Engineer: The target is a FliH/SctL family protein from Paraclostridium.

Target sequence: MGLRNGYEDGYKESYEDNIEKAKRESEEIINKASNILLQSNEQFTDFLKDSKKDIISLSISIAEKVLKEKFKDIDSMNNILEATIKEYEIKENFVIRTNAIHIEKINEQLNELKSQQLIKGESFILADDFIEPGNAIIETNKGRLIVGVDCVLEKVKEELL

Starting binder: MSPRLREALLEILRMASSSGSPDLAVGAAIVIVFAGATGDPEDVREAQEIIREFLEELRRRRQ

Computed backbone of the complex, before any changes:
């Protein structure tokens, strides 16, 4: 009589303990799965960020090479120099230093700008073999302006990286 | 688009519009690549406007 009652109470108590254990184990599994998903999403997001930087750097490097090779023509500096002179409204004397390949075309341009009264002061141009093709320096008594492909690419890198 | 980046992209177009190489199409493609690198789709649209306005200015000068 008492043994049978003890057995039934033990069984009922064990059944309720097993249900509660199963609930805790299920909750732990769900929490572990949730943490794995969160960690995986974070790792994937970090990978995408690193890949984006690498792609941007590669694109800049390719464009840099293309621009440097393509801006070596004798007249590569003419339009950018004209725009700079017009924007600056140069009323003072200035010197342009650039690669020897650009000298003839820039001289022609300076003479044309003088005939249009866009240059008021004296202007001079000097060949400088240390300046790569596609680059120039405009020097005035107020300072100097660096113009050309290297300056442009530096500005782009500063804005993008 | 920042004013510094806009000015740099316009400088690329000015150099690309000179005779010889690169032709203007290569310069415009590079401008679009750089504008796209910011990650903001509006910067690509602004770069397209810069290219269009530049081409219109070139057309006016040739007339």

Every structure and every effect on binding here comes from computation, not measurement.

The first variant makes L10R and R14Y in the binder's first helix. L10 has no stable target contact, while R14 rests on target I80 and A83. Which way, if any, does predicted binding move?

Analyst: Upward, so both mutations enter the running best. Y14 keeps those contacts and adds target N79, while R10 stays uninvolved. The ring probably covers this largely nonpolar patch better, though neither mutation is tested alone.

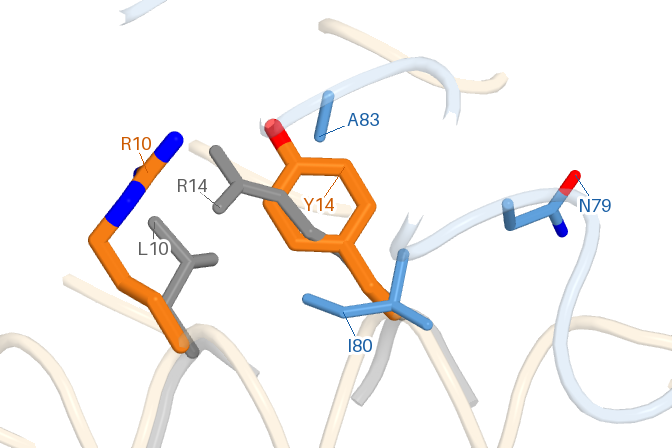
R14Y and L10R with target N79, I80 and A83; old side chains are gray, new ones orange and target residues blue. Only one of the repeated predictions is pictured each time, with dashes for its possible hydrogen bonds; the text goes by what most predictions agree on, which may be fewer bonds.

Engineer: Binder S17 hydrogen-bonds to target N79. With S17A as the only difference, would predicted binding remain the same?

Analyst: No, it would fall sharply. A17 bonds to N79 only through its backbone, and binder Y14 loses its N79 contact. The serine hydroxyl seems to secure this stretch.

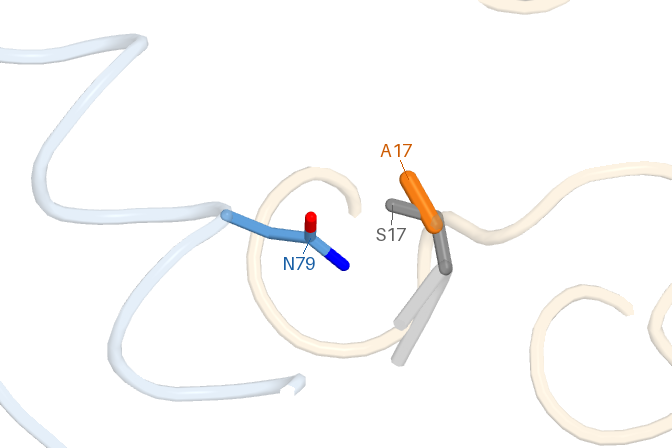
S17A with target N79.

Engineer: Next come R4K, Y14F, S17A and S18K. R4 touches target K155 and forms a salt bridge with E158. Y14 covers target N79, I80 and A83, S17 bonds to N79, and S18 lies against D75 and S76. What happens to binding?

Analyst: It likely drops steeply, and no reliable complex emerges. S17A is costly alone and may be enough to explain this, leaving the others unresolved.

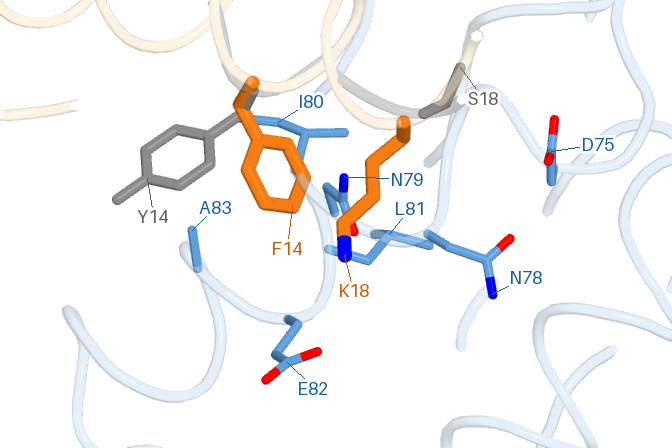
Y14F and S18K overlaid on the earlier pose, with target D75, N79, I80 and A83.

Engineer: Consider R4Y, D23Y, I30M and R61A. R4 pairs with target E158, and D23 with target K70, near D73. I30 sits on target A63, V66 and L67, and R61 is near target K86. Would binding suffer?

Analyst: Yes, badly, in the prediction, which cannot place the binder with confidence. Removing two salt-bridging side chains could contribute, but no single cause stands out.

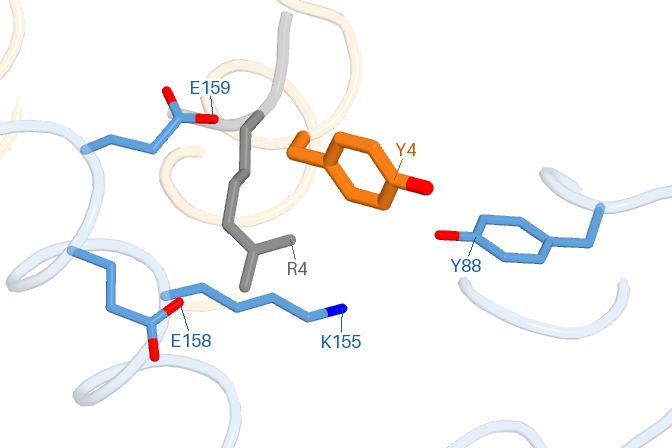
R4Y with target Y88, K155, E158 and E159.

Engineer: M15 nestles among target F71, I80, G134, G148 and V149, while V33 grazes target S59. Where would M15I with V33P move binding?

Analyst: Far downward, as predicted. I15 touches target L67, F71 and I80 but misses the glycines and V149, and P33 has no lasting contact. Branched isoleucine may lack the reach, and proline may distort the binder's second helix.

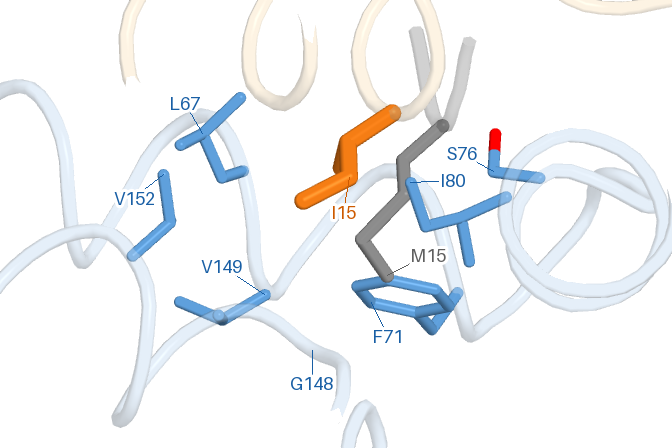
M15I with target L67, F71, I80, G148 and V149.

Engineer: F34, in that second helix, lies on target I60, A63, V156 and L160. Would F34K alone leave binding unchanged?

Analyst: No, predicted binding collapses, with no dependable placement. Lysine presumably gives up the ring's packing and brings a charge into a hydrophobic patch.

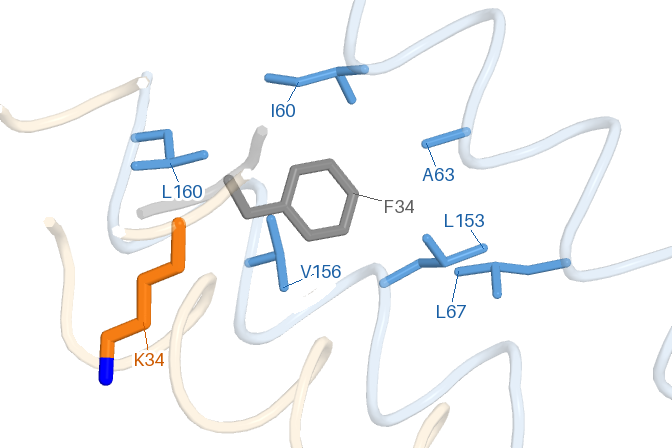
F34K overlaid on the earlier pose, with target I60, A63, V156 and L160.

Engineer: Binder A37 touches target L160. What happens in the A37L variant?

Analyst: Binding likely stays about where it is, and the running best stands. Leucine keeps L160 and adds target I56, so there seems to be room, but the extra contact brings no clear benefit.

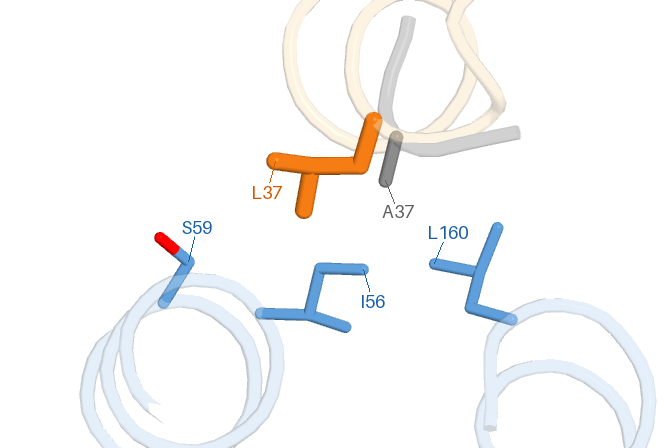
A37L with target I56, S59 and L160.

Engineer: E11 rests on target I80 and V152 and forms a salt bridge with K155. Would E11M hurt binding?

Analyst: Yes, predicted binding suffers. M11 keeps I80 and V152 and adds A83, but cannot pair with K155, and binder E7 and A8 also lose that lysine. The charge apparently outweighs the added packing, even with a new salt bridge from binder R10 to target E87.

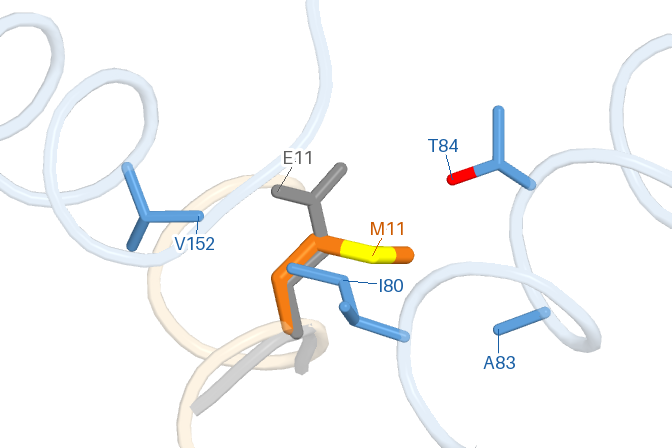
E11M, with the old binder overlaid on the new pose, beside target I80, A83, T84 and V152.

Engineer: Now take R4K, E11N, I12V and M15V. R4 and E11 pair with target E158 and K155, I12 touches target L67 and V152, and M15 occupies the pocket by target F71 and V149. Which way does binding go?

Analyst: Steeply down in the prediction, without a trustworthy complex. Shortening four contacting side chains and removing a charge probably leaves too little grip, though their shares are unknown.

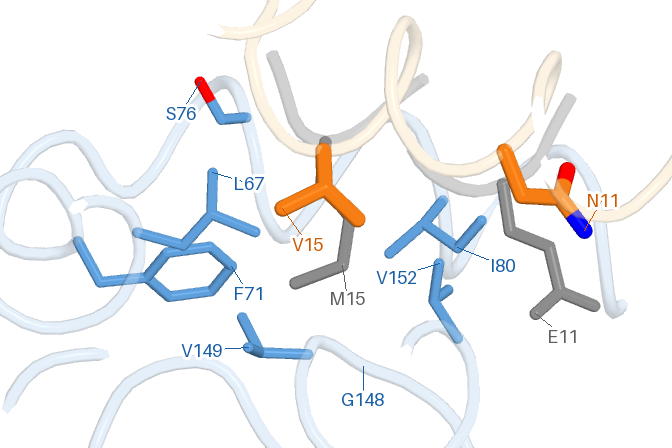
M15V and E11N with target F71, I80, V149 and V152.

Engineer: Binder L5 leans on target E159. If L5K were the only change, would binding stay the same?

Analyst: No, it is predicted to decrease greatly, and the binder's position becomes uncertain. Lysine beside glutamate looks attractive, so that contact doesn't explain it. Leucine may instead help the binder's own helices pack.

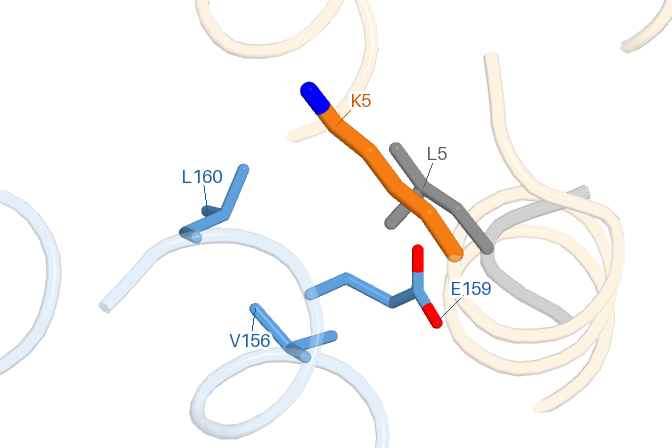
L5K overlaid on the earlier pose, with target V156, E159 and L160.

Engineer: What about S18D, S19G, A37L and L58E together? S18 touches target D75 and S76, A37 touches target L160, and S19 and L58 have no consistent contact.

Analyst: Binding likely goes up, and all four join the running best. D18 hydrogen-bonds to target S76 and the backbone of N78 and N79, and also touches M77. G19 brushes target K70 and I74, L37 meets I56, and E58 grazes N79. Aspartate suits backbone amides at the start of a helix, making D18 a plausible cause, though it is not isolated.

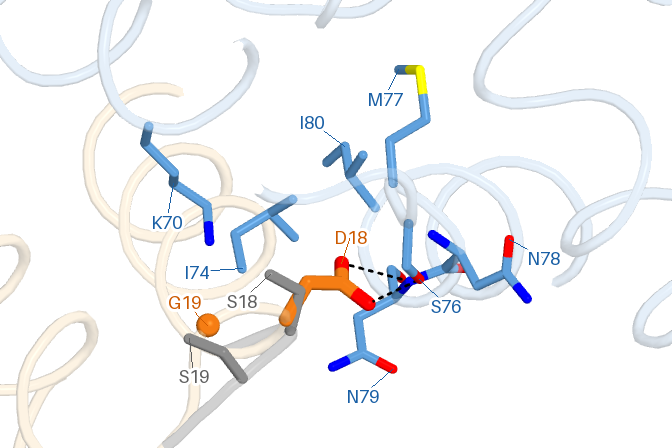
S18D and S19G with target K70, I74, S76, M77, N78 and N79.

Engineer: E7 sits near the like-charged target E87, and A29 makes no regular contact. Would E7S with A29P harm binding?

Analyst: Yes, it is expected to weaken. Neither new residue engages the target, and binder D18 loses target S76 and M77. Proline may disturb the second helix enough to outweigh any relief from repulsion.

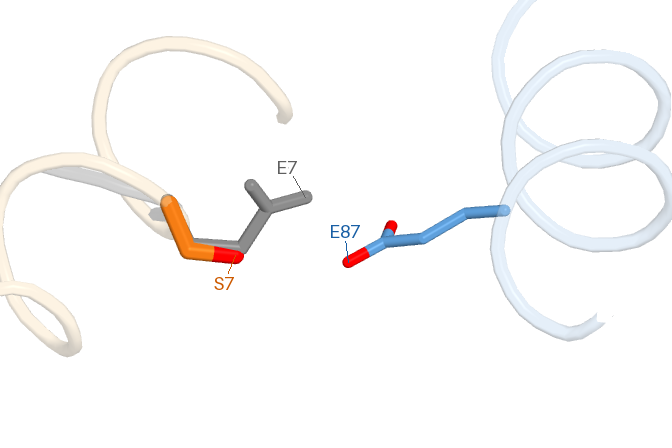
E7S with target E87.

Engineer: F34 now spans target S59, I60, A63, L153, V156 and L160. In what direction would F34T move binding?

Analyst: Far downward, with no convincing complex predicted. Uncharged threonine fares poorly just as lysine does, suggesting that this patch needs a large hydrophobic side chain.

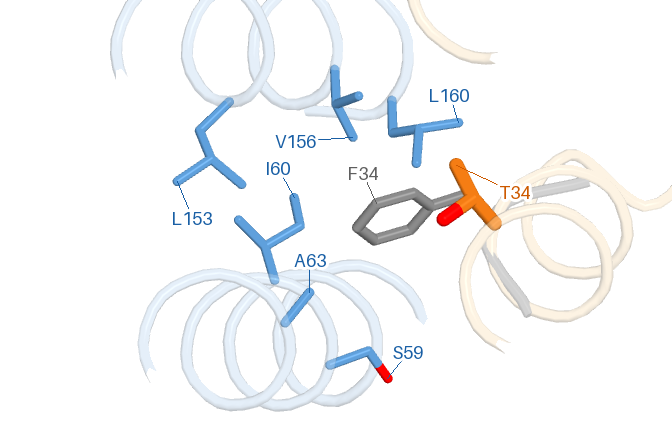
F34T with target S59, I60, A63, L153, V156 and L160.

Engineer: Binder A16 only skims target K70. With A16M alone, would binding remain the same?

Analyst: No, predicted binding increases, and this becomes the running best. M16 settles against target L67 and K70, while binder M15 regains target F71 and binder E7 pairs with target K155. The long, flexible side chain probably fills space that alanine leaves empty.

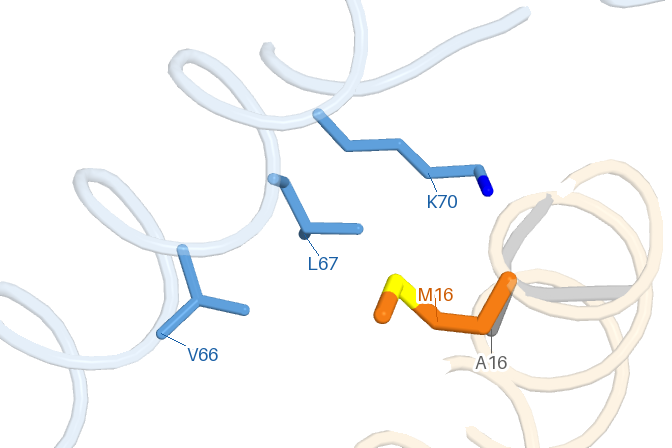
A16M with target V66, L67 and K70.

Engineer: Next are E7R, Y14R, D18G and G19A. E7 pairs with target K155 near E87, Y14 covers target N79, I80 and A83, D18 bonds to target S76 and N79, and G19 brushes target K70. What happens?

Analyst: Binding likely falls a long way. R7 forms a salt bridge with E87, but R14 keeps only A83, G18 loses hold, and A19 still just brushes K70. The new ion pair seems unable to offset the lost packing and hydrogen bonds.

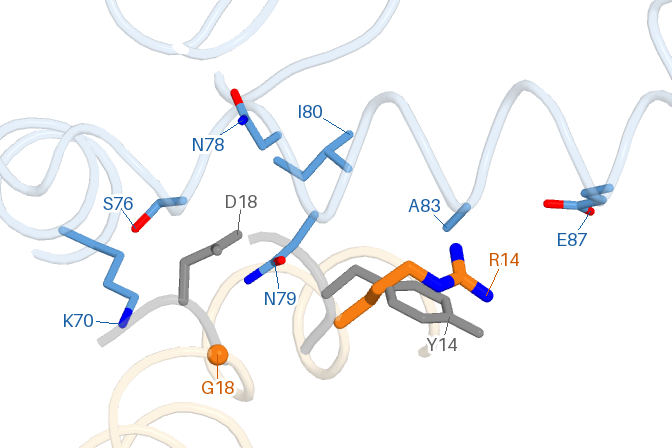
D18G and Y14R with target S76, N79, I80 and A83.

Engineer: E7 pairs with target K155, and I30 rests on target A63 and V66. Would binding suffer with E7W and I30F?

Analyst: Yes, heavily, by prediction. W7 lies on target E87 and F30 adds target I62, but binder positions 7 and 8 both lose K155. The missing salt bridge or the bulk of either ring could be responsible.

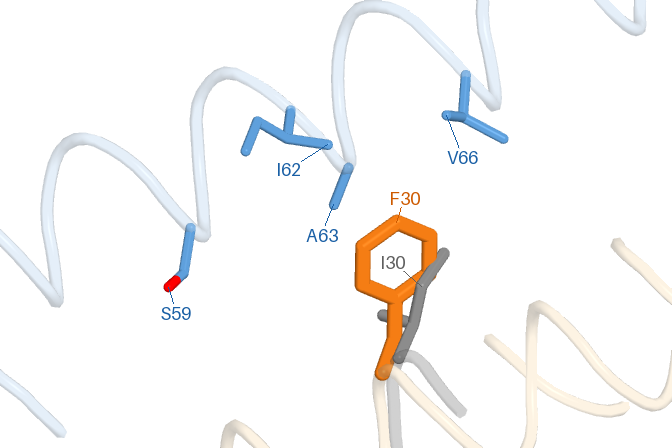
I30F with target S59, I62, A63 and V66.

Engineer: Take Y14Q, M16E, G19D and R61I. Y14 covers target N79, I80 and A83, and M16 meets target L67 and K70. G19 and R61 lightly touch target K70 and N79, respectively. Where does binding move?

Analyst: Sharply downward in the prediction, which gives no reliable arrangement. Polar replacements at 14 and 16 may suit target I80 and L67 poorly, though the four effects cannot be separated.

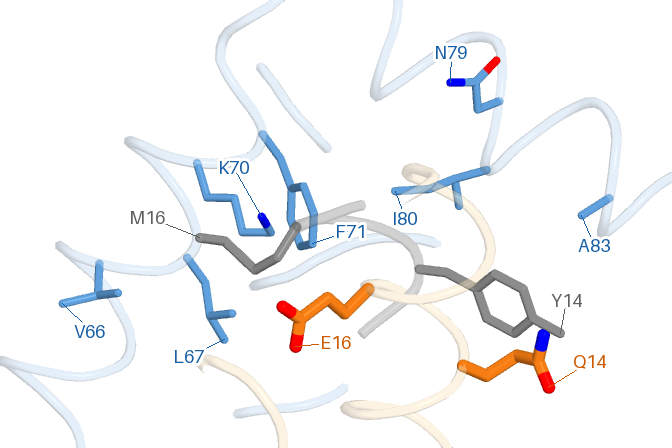
M16E and Y14Q with target L67, K70, N79, I80 and A83.

Engineer: I12 touches target V152, and D18 bonds to target S76 and the N79 backbone. Would I12D with D18N leave binding the same?

Analyst: No, predicted binding plunges, and the placement is uncertain. D12 would put a charge by a hydrophobic residue, and neutral N18 may hold the backbone less well. Either could matter.

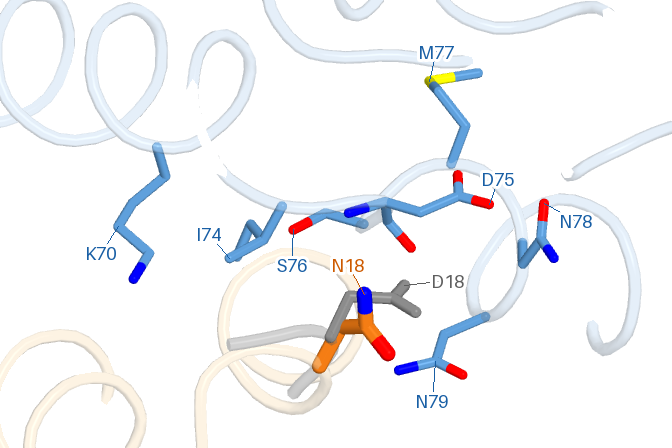
D18N with target S76, M77, N78 and N79.

Engineer: Consider E7Q, M15F, F34V and R61Q. E7 pairs with target K155, and R61 grazes target N79. M15 sits among target L67, F71, I80, G148, V149 and V152, and F34 spans target S59, I60, A63, V156 and L160. What happens to binding?

Analyst: It likely drops severely, with no credible complex. Shrinking F34 fits the other losses at that position, but a rigid ring at 15 or the lost charge at 7 may contribute.

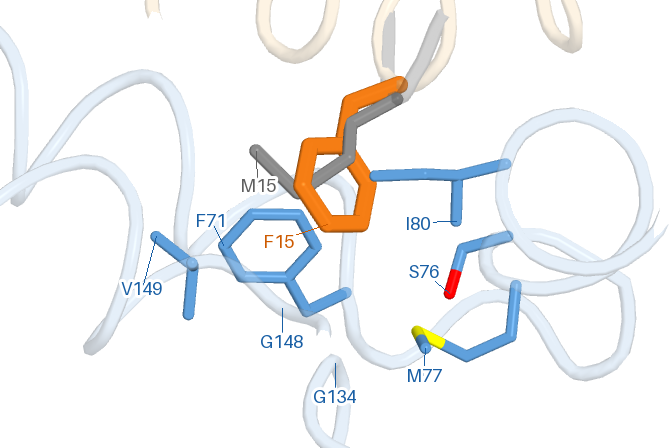
M15F with target F71, I80, G148 and V149.

Engineer: Which design is best overall?

Analyst: The one carrying L10R, R14Y, A16M, S18D, S19G, A37L and L58E. It has a confidently modelled interface and is predicted to bind far better than the start.

Final binder: MSPRLREALREILYMMSDGGSPDLAVGAAIVIVFAGLTGDPEDVREAQEIIREFLEEERRRRQ

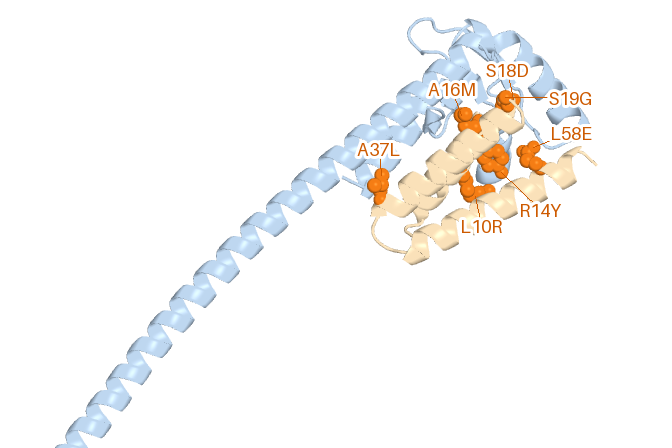
The final complex, with the target pale blue, the binder pale orange and the side chains that differ from the start as orange spheres.

Engineer: What does this target want from a binder?

Analyst: The predictions favor hydrophobic packing flanked by specific polar contacts. Single mutations support binder F34 on the target's I60, A63, V156 and L160 patch, M16 against target L67 and K70, S17 bonding to target N79, and E11 pairing with target K155. They also support keeping L5, while position 37 accepts alanine or leucine.

Combined mutations suggest, less firmly, an aromatic Y14 over target I80 and A83, flexible M15 in the pocket by target F71 and V149, and D18 at target S76 and N79. The best design also keeps isoleucines at 12 and 30, and salt bridges from binder R4, E7 and D23 to target E158, K155 and K70.

The predictions disfavor charged or small residues at 34, lysine at 5, removing the hydroxyl at 17, trading the charge at 11 for more packing and, tentatively, prolines in the second helix.